The target is the addiction module antidote protein, HigA family, from Chloroflexota.

Target sequence: MATDLRLHSDLAIPPGEYVAEELALRGMSQRELAESLGWPPRALSGFIRGKRRVSADMAIDLERVLGTPAHVWLGLQSEYDLITAVNRRGARATAS

Starting minibinder sequence: MSYYELLRIAFLNGDVESHFYYADKYEELSRENDSKMTEEDRREYIRGLLQLAIDTFEIFYVQ

A model of the two together, with the target as the first chain:
Amino acid sequence: MATDLRLHSDLAIPPGEYVAEELALRGMSQRELAESLGWPPRALSGFIRGKRRVSADMAIDLERVLGTPAHVWLGLQSEYDLITAVNRRGARATAS
Amino acid sequence: MSYYELLRIAFLNGDVESHFYYADKYEELSRENDSKMTEEDRREYIRGLLQLAIDTFEIFYVQ
Repeated sequence: MATDLRLHSDLAIPPGEYVAEELALRGMSQRELAESLGWPPRALSGFIRGKRRVSADMAIDLERVLGTPAHVWLGLQSEYDLITAVNRRGARATAS
Repeated sequence: MSYYELLRIAFLNGDVESHFYYADKYEELSRENDSKMTEEDRREYIRGLLQLAIDTFEIFYVQ
């Protein structure tokens, strides 16, 4: 298996940060995106701030509105979860 | 040329091996400097990572 250097010093980027960049590139407000997705504004803002995970339903909605495949959004969530878990496990090991 | 430019060129040419080599370098170079990055640098990096994820999806799931 190729060494995954992301496990040593990786930046854990929640999927919502990628969406925030898409909004900036498109000149689209969070309010406009929430309306197009059919999501409550608080749900979208929580997602963008990294407080909510990507579900499969969310990934399908994001593909419909933004065009990026649902699998990409789910993959970004899995990457974030893995990096975060590895970092947490490393922190616990040094604390013991 | 940046590693982002190189990975994009490799992808567009169908050079899968080089694509993943340059992708690994792109991710490696940016990780240790996150706290030193300007806000613009961080935004650029995030955009690059998204495009990398899309390209990877294309390689494995689209014909």

Nothing was measured in the laboratory; all structures and effects on binding are computed predictions.

In round 1, R to K at position 31 and R to N at position 43, applied to the starting binder, yielded a far looser predicted binder. R31, in the binder's second helix, had rested against target S9, and R43, in the third, against target E21. The variant could not be placed reliably on the target, so neither replacement could be singled out. The starting design remained the parent, the best design so far and the basis for the next variant.

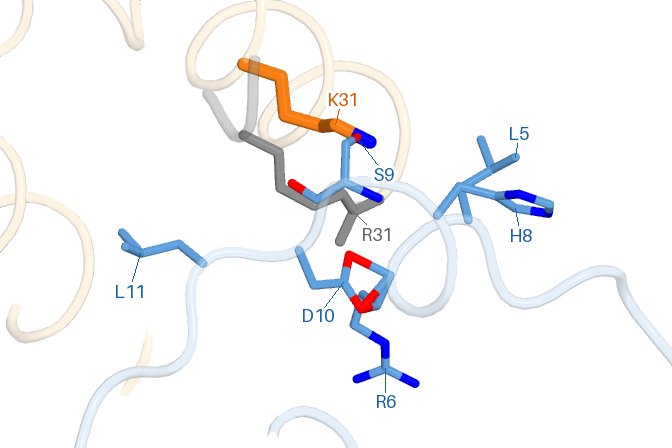
R to K at position 31, overlaid on the parent's pose, with the old side chain gray, the new one orange and target residues, including R6, S9 and L11, blue. The close-ups each come from a single predicted structure, whose polar contacts are dashed; the discussion ignores those that don't recur across predictions.

In round 2, the variant with R to P at position 47 was predicted to bind far worse than the parent. R47 had lain against target E21 and L25 and formed a salt bridge with E21. No dependable bound structure emerged, but proline removes that charge and probably distorted the third helix. The parent was kept.

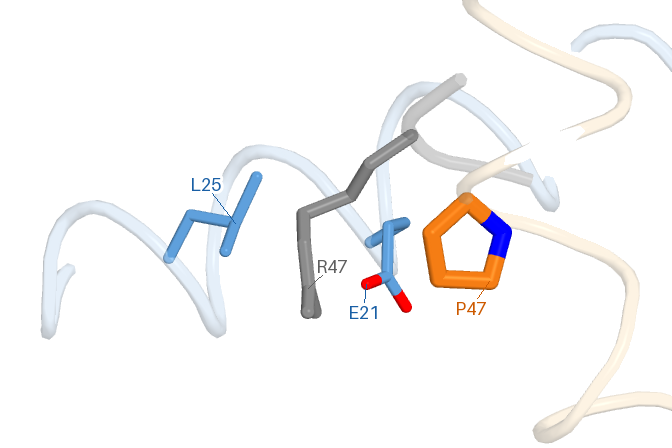
R to P at position 47, with target E21 and L25.

In round 3, L to K at position 49 with F to L at position 60 was likely a large improvement. K49 kept the leucine's contact with target Y18 and added a salt bridge to target E79, although binder E27 now also lay near that like-charged residue. Position 60 had no consistent target contact before or after. The salt bridge was the more plausible cause, but the replacements were not separated, and both passed into the new parent.

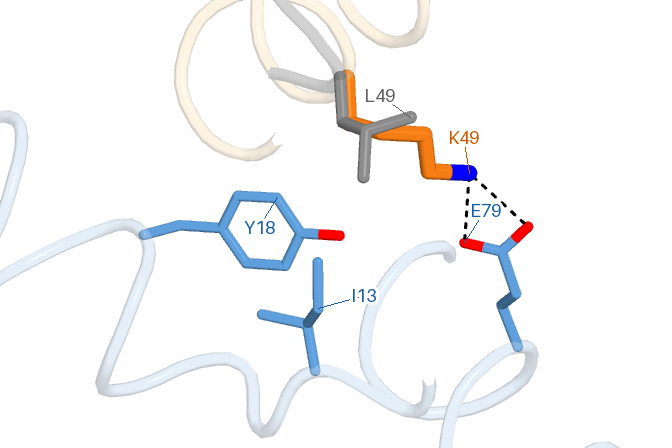
L to K at position 49, with target I13, Y18 and E79.

In round 4, the predicted outcome of K to Q at position 49 and A to P at position 53 was a large loss of binding. K49 had paired with target E79, while A53 had only grazed target V72 and L76. The variant's placement was uncertain; the missing charge, a proline within the third helix, or both could have been responsible. Neither replacement was retained.

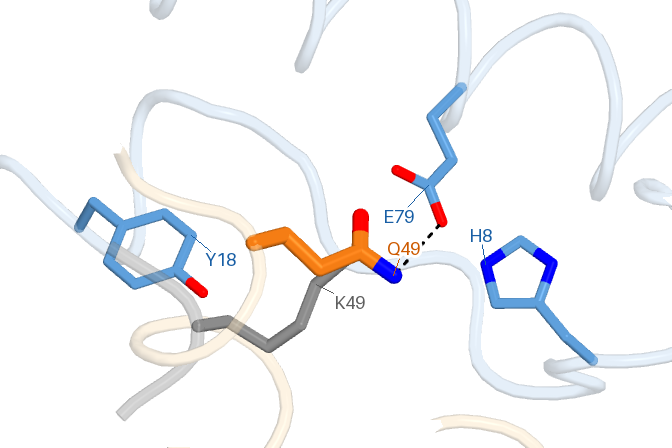
K to Q at position 49, with target H8, Y18 and E79.

In round 5, S to F at position 30 and R to H at position 31 yielded a much looser modelled binder, and the parent stood. F30, like the serine, only brushed target L11. H31 settled against target S9, where the arginine had lightly touched H8 and S9. These small differences did not explain the loss.

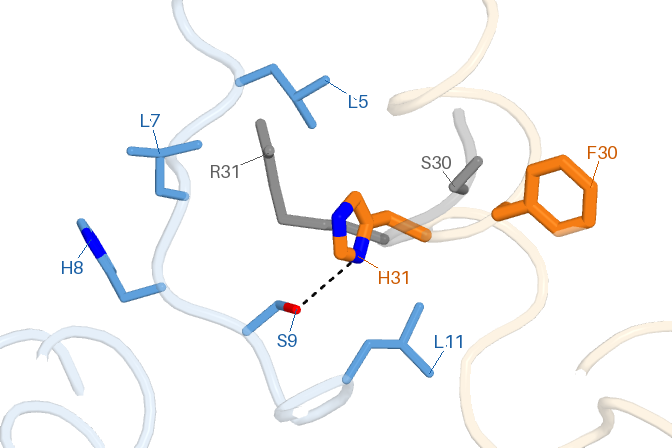
S to F at position 30 and R to H at position 31, with target H8, S9 and L11.

In round 6, the variant with D to A at position 34 was a better predicted binder and became the parent. D34, in the second helix, had made a hydrogen bond to the backbone of target D10 and leaned on target L11. Alanine kept only the L11 contact. Removing a negative charge beside an acidic residue and a leucine may have been worth more than the hydrogen bond.

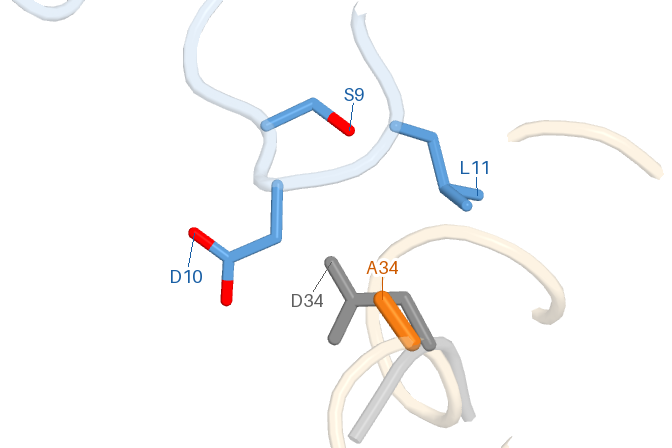
D to A at position 34, with target S9, D10 and L11.

In round 7, R to K at position 42 was likely a wash. Both side chains formed a salt bridge from the third helix to target E17, suggesting that the positive charge mattered more than the group carrying it. The parent kept its arginine.

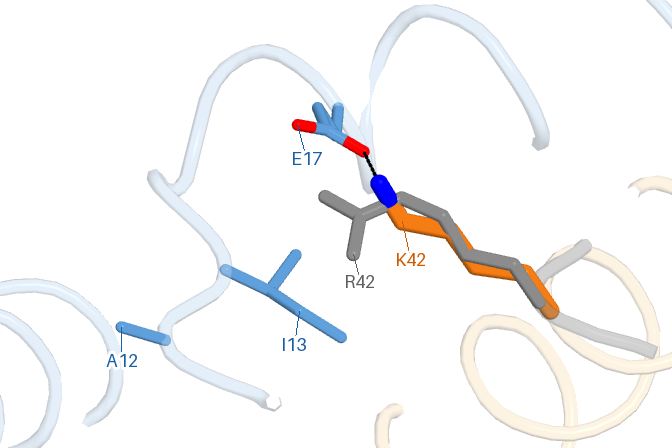
R to K at position 42, with target A12, I13 and E17.

In round 8, the computed outcome of I to V at position 46 and I to W at position 54 was no real change in binding. V46 preserved the contacts with target I13, E17, Y18 and E21. I54 had met target T68 and V72, whereas W54 lay along G67, T68 and P69, so the larger ring shifted the contact without evident benefit. Neither replacement was carried forward.

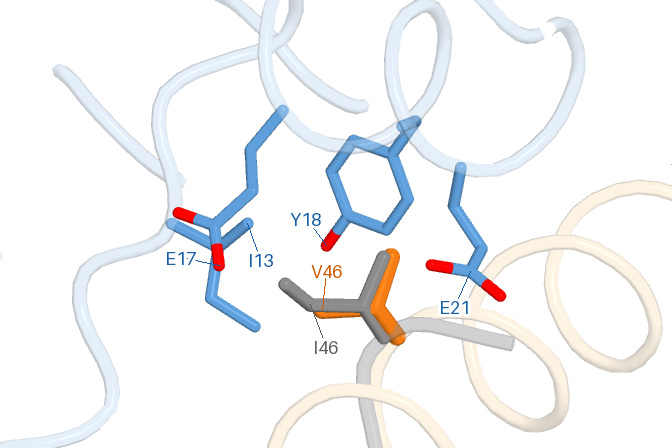
I to V at position 46, with target I13, E17, Y18 and E21.

In round 9, Y to F at position 45 and K to W at position 49 yielded a far looser predicted binder, which was set aside. F45 still touched target L11 and I13. W49 lay against target Y18 and E79, but made a hydrogen bond to E79 in place of the salt bridge. Elsewhere, binder Y61 lost contact with target H71, and binder E27 no longer sat near E79. Trading a charge pair for a bulky neutral ring was a plausible cause.

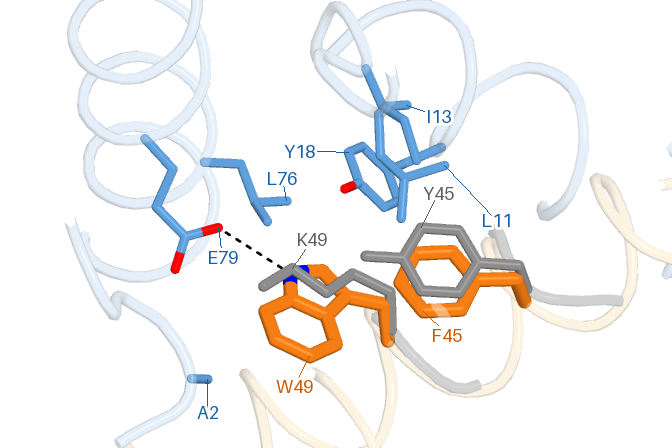
Y to F at position 45 and K to W at position 49, with target L11, I13, Y18 and E79.

In round 10, the variant with D to E at position 24 and L to V at position 50 was modelled as a worse binder than the parent and was dropped. Position 24 had no lasting target contact in either form. L50 had skimmed target Y18, E22, T68, V72 and L76, whereas V50 sat against Y18. Binder A53 gained contact with target V72, and binder I46 lost target E17. The shorter, branched valine may have spanned this surface less well or suited the helix less.

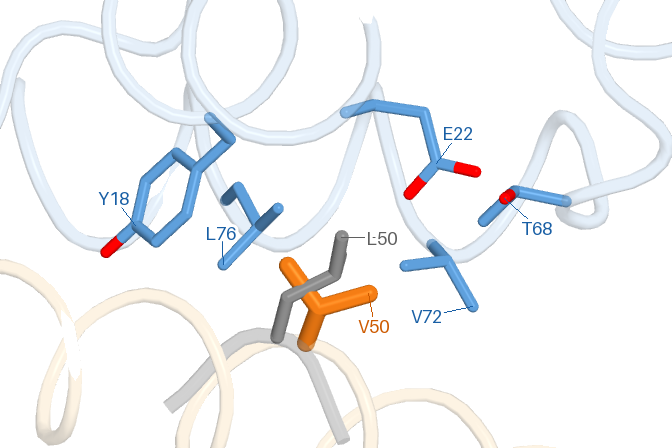
L to V at position 50, with target Y18, E22, T68, V72 and L76.

In round 11, A to E at position 34 with R to M at position 43 was likely a setback, and the parent was unchanged. E34 kept the contact with target L11 but brought a negative charge up against target D10. M43 touched target E21 as the arginine had, without its positive charge. Repulsion from D10 would agree with round 6, although either replacement could have contributed.

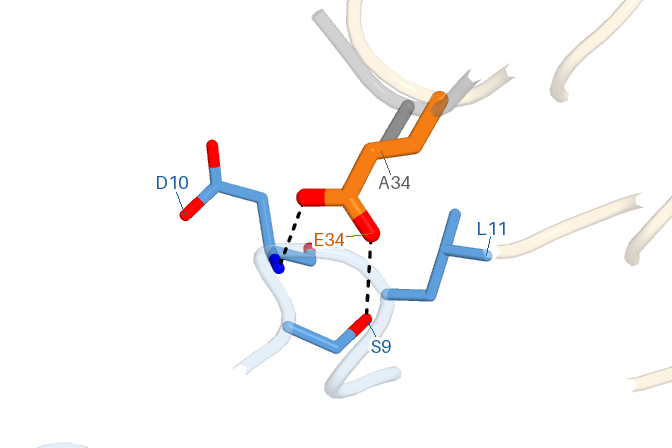
A to E at position 34, with target S9, D10 and L11.

In round 12, the predicted outcome of I to V at position 46 alone was essentially unchanged binding. Valine again reached target I13, E17, Y18 and E21, and binder R31 gained contact with target L7. The extra carbon of isoleucine thus appeared dispensable, which implied that W54 had also been roughly neutral in round 8. The parent retained I46.

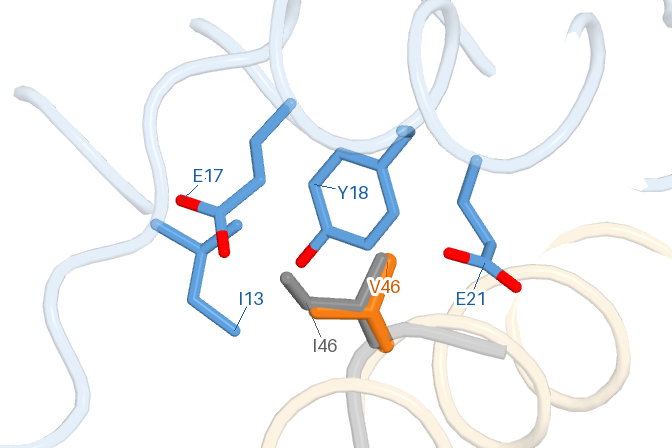
I to V at position 46, with target I13, E17, Y18 and E21.

In round 13, R to L at position 31 and Y to F at position 45 yielded a binder predicted to match the parent, which stayed in place. L31 extended the arginine's contact with target S9 to R6 and L11, F45 held target L11 and I13, and binder R43 gained a salt bridge to target E21. The apparent tolerance of F45 pointed to W49 as the main liability in round 9.

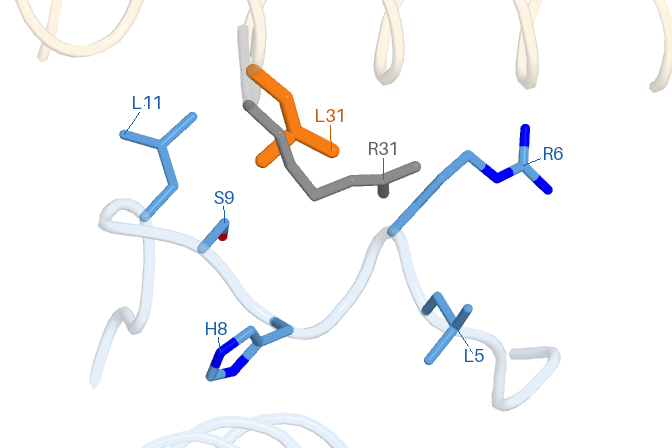
R to L at position 31, with target R6, S9 and L11.

In round 14, the variant with R to I at position 31 was computed to be about as good a binder as the parent and was not adopted. The side chain's contact moved from target S9 to L7, and binder R43 again paired with target E21. Position 31 therefore seemed not to require a positive charge.

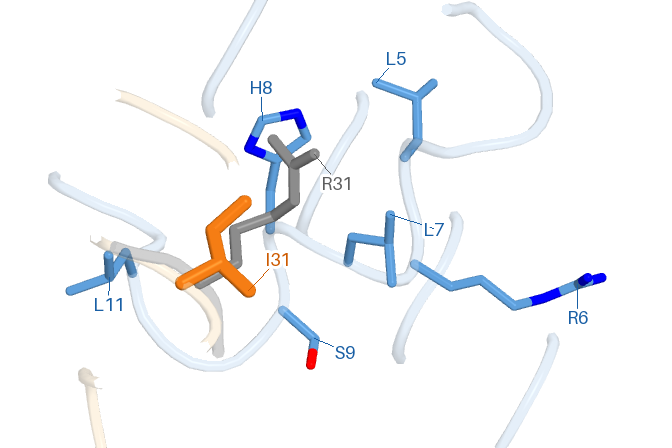
R to I at position 31, with target L7, S9 and L11.

In round 15, M to Q at position 37 with I to A at position 46 was likely a setback. M37, in a binder loop, had rested on target L11, which glutamine scarcely reached. A46 kept target Y18 but lost I13, E17 and E21. Binder R42 gained a hydrogen bond to the backbone of target A12 and packing against E17, which apparently did not offset the reduced nonpolar contact at one or both positions. The parent was kept.

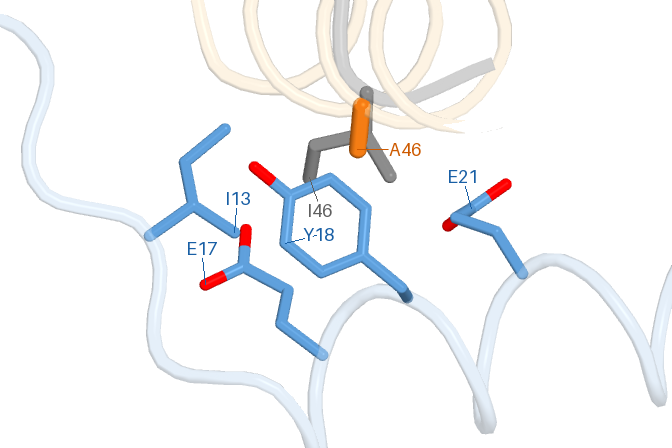
I to A at position 46, with target I13, E17, Y18 and E21.

In round 16, the outcome of Y to Q at position 45 was a predicted loss of binding, so tyrosine stayed. Y45 had covered target L11 and I13, but glutamine reached only L11. Binder K49 picked up contact with I13, while binder M37 lost L11. Since phenylalanine had preserved the tyrosine's contacts, the ring probably mattered more than the hydroxyl.

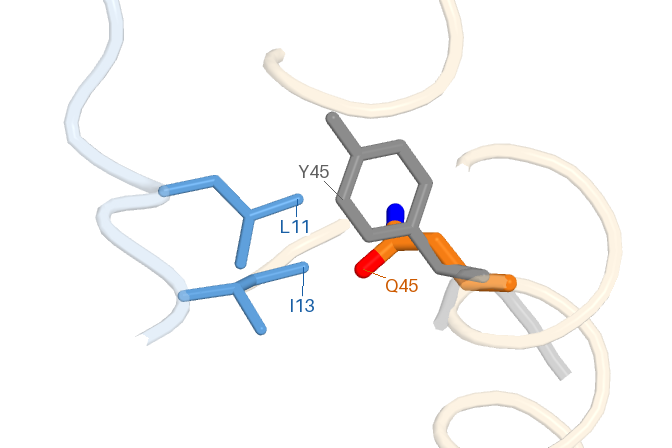
Y to Q at position 45, with target L11 and I13.

In round 17, S to A at position 30 and A to E at position 53 yielded a tighter predicted binder, which became the parent. Position 30 remained in marginal contact with target L11. A53 had grazed target V72 and L76, whereas E53 lay near the like-charged target E79, ordinarily an unfavorable arrangement. The contacts did not account for the gain. Alanine may have stabilized the second helix, but neither replacement was examined alone.

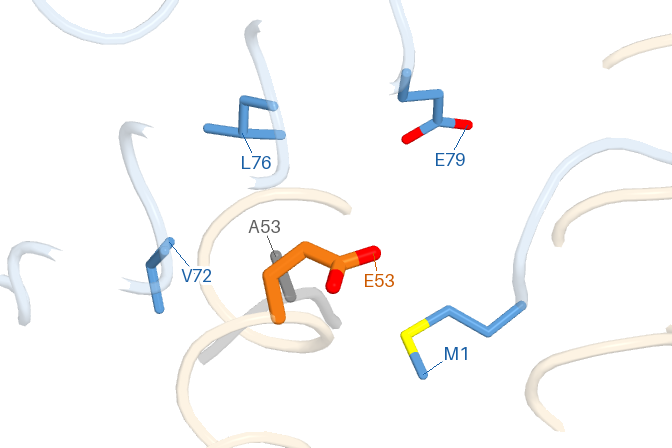
A to E at position 53, with target V72, L76 and E79.

In round 18, the variant with R to K at position 43 and F to Y at position 57 was expected to bind about as well as the parent. K43 kept a positive side chain against target E21, and Y57 kept an aromatic ring against target P69, H71 and V72. Both replacements conserved the local chemistry, and neither was carried forward.

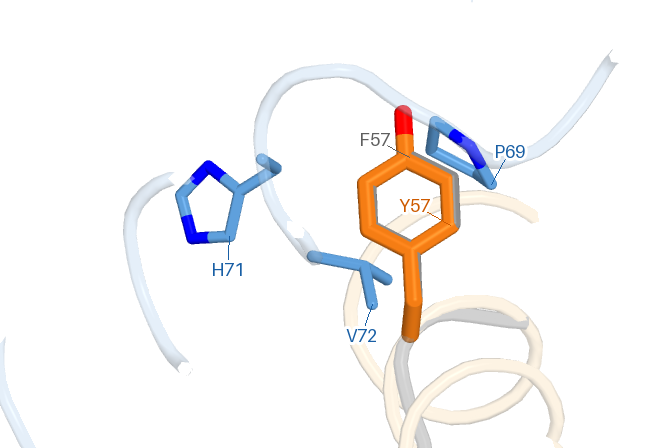
F to Y at position 57, with target P69, H71 and V72.

In round 19, R to E at position 47 was likely a setback and was not kept. Glutamate still lay against target E21 and L25, but the salt bridge with E21 gave way to neighboring negative charges. With the packing preserved, charge reversal was the probable cause.

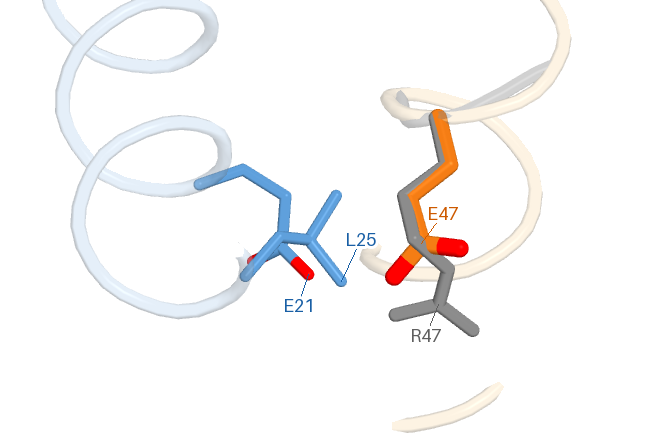
R to E at position 47, with target E21 and L25.

The best design overall came from round 17 and carried S to A at position 30, D to A at position 34, L to K at position 49, A to E at position 53 and F to L at position 60. It was predicted to bind far better than the starting design, and its interface was modelled with confidence.

Final sequence: MSYYELLRIAFLNGDVESHFYYADKYEELARENASKMTEEDRREYIRGKLQLEIDTFEILYVQ

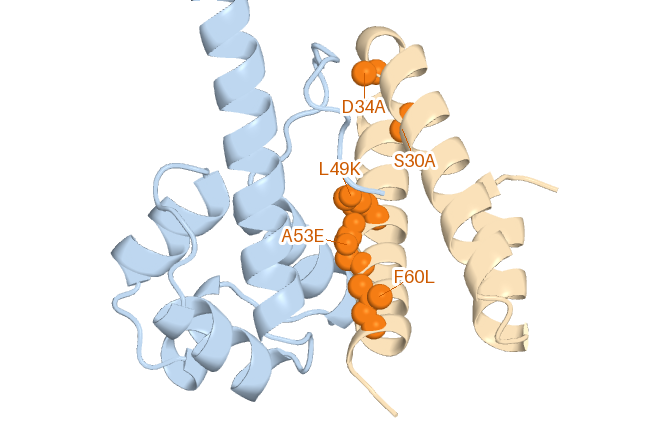
The final complex, with the target pale blue, the binder pale orange and side chains that differ from the start shown as orange spheres.

Overall, the predictions favored a binder whose third helix set positive charges against the target's glutamates: R or K at position 42 for E17, R47 for E21 and K49 for E79, with R or K at position 43 also beside E21. Nonpolar contacts ran between these charges. The preferred side chains were an aromatic ring at position 45 for target L11 and I13, isoleucine or valine at position 46 for the patch around target Y18, and probably leucine at position 50, which met target W73 in the final model. Position 54 accepted I or W near target T68, and position 57 accepted F or Y against target P69, H71 and V72. Beside target D10 and L11, a small neutral residue at position 34 was favored, with binder M37 also resting on L11.

The predictions disfavored acidic residues at positions 34 and 47 and glutamine at position 45, and both variants with proline in the third helix fared very poorly. Alanine at position 46, neutral replacements for R43 or K49, and F30 together with H31 also appeared best avoided, although that evidence came only from paired replacements.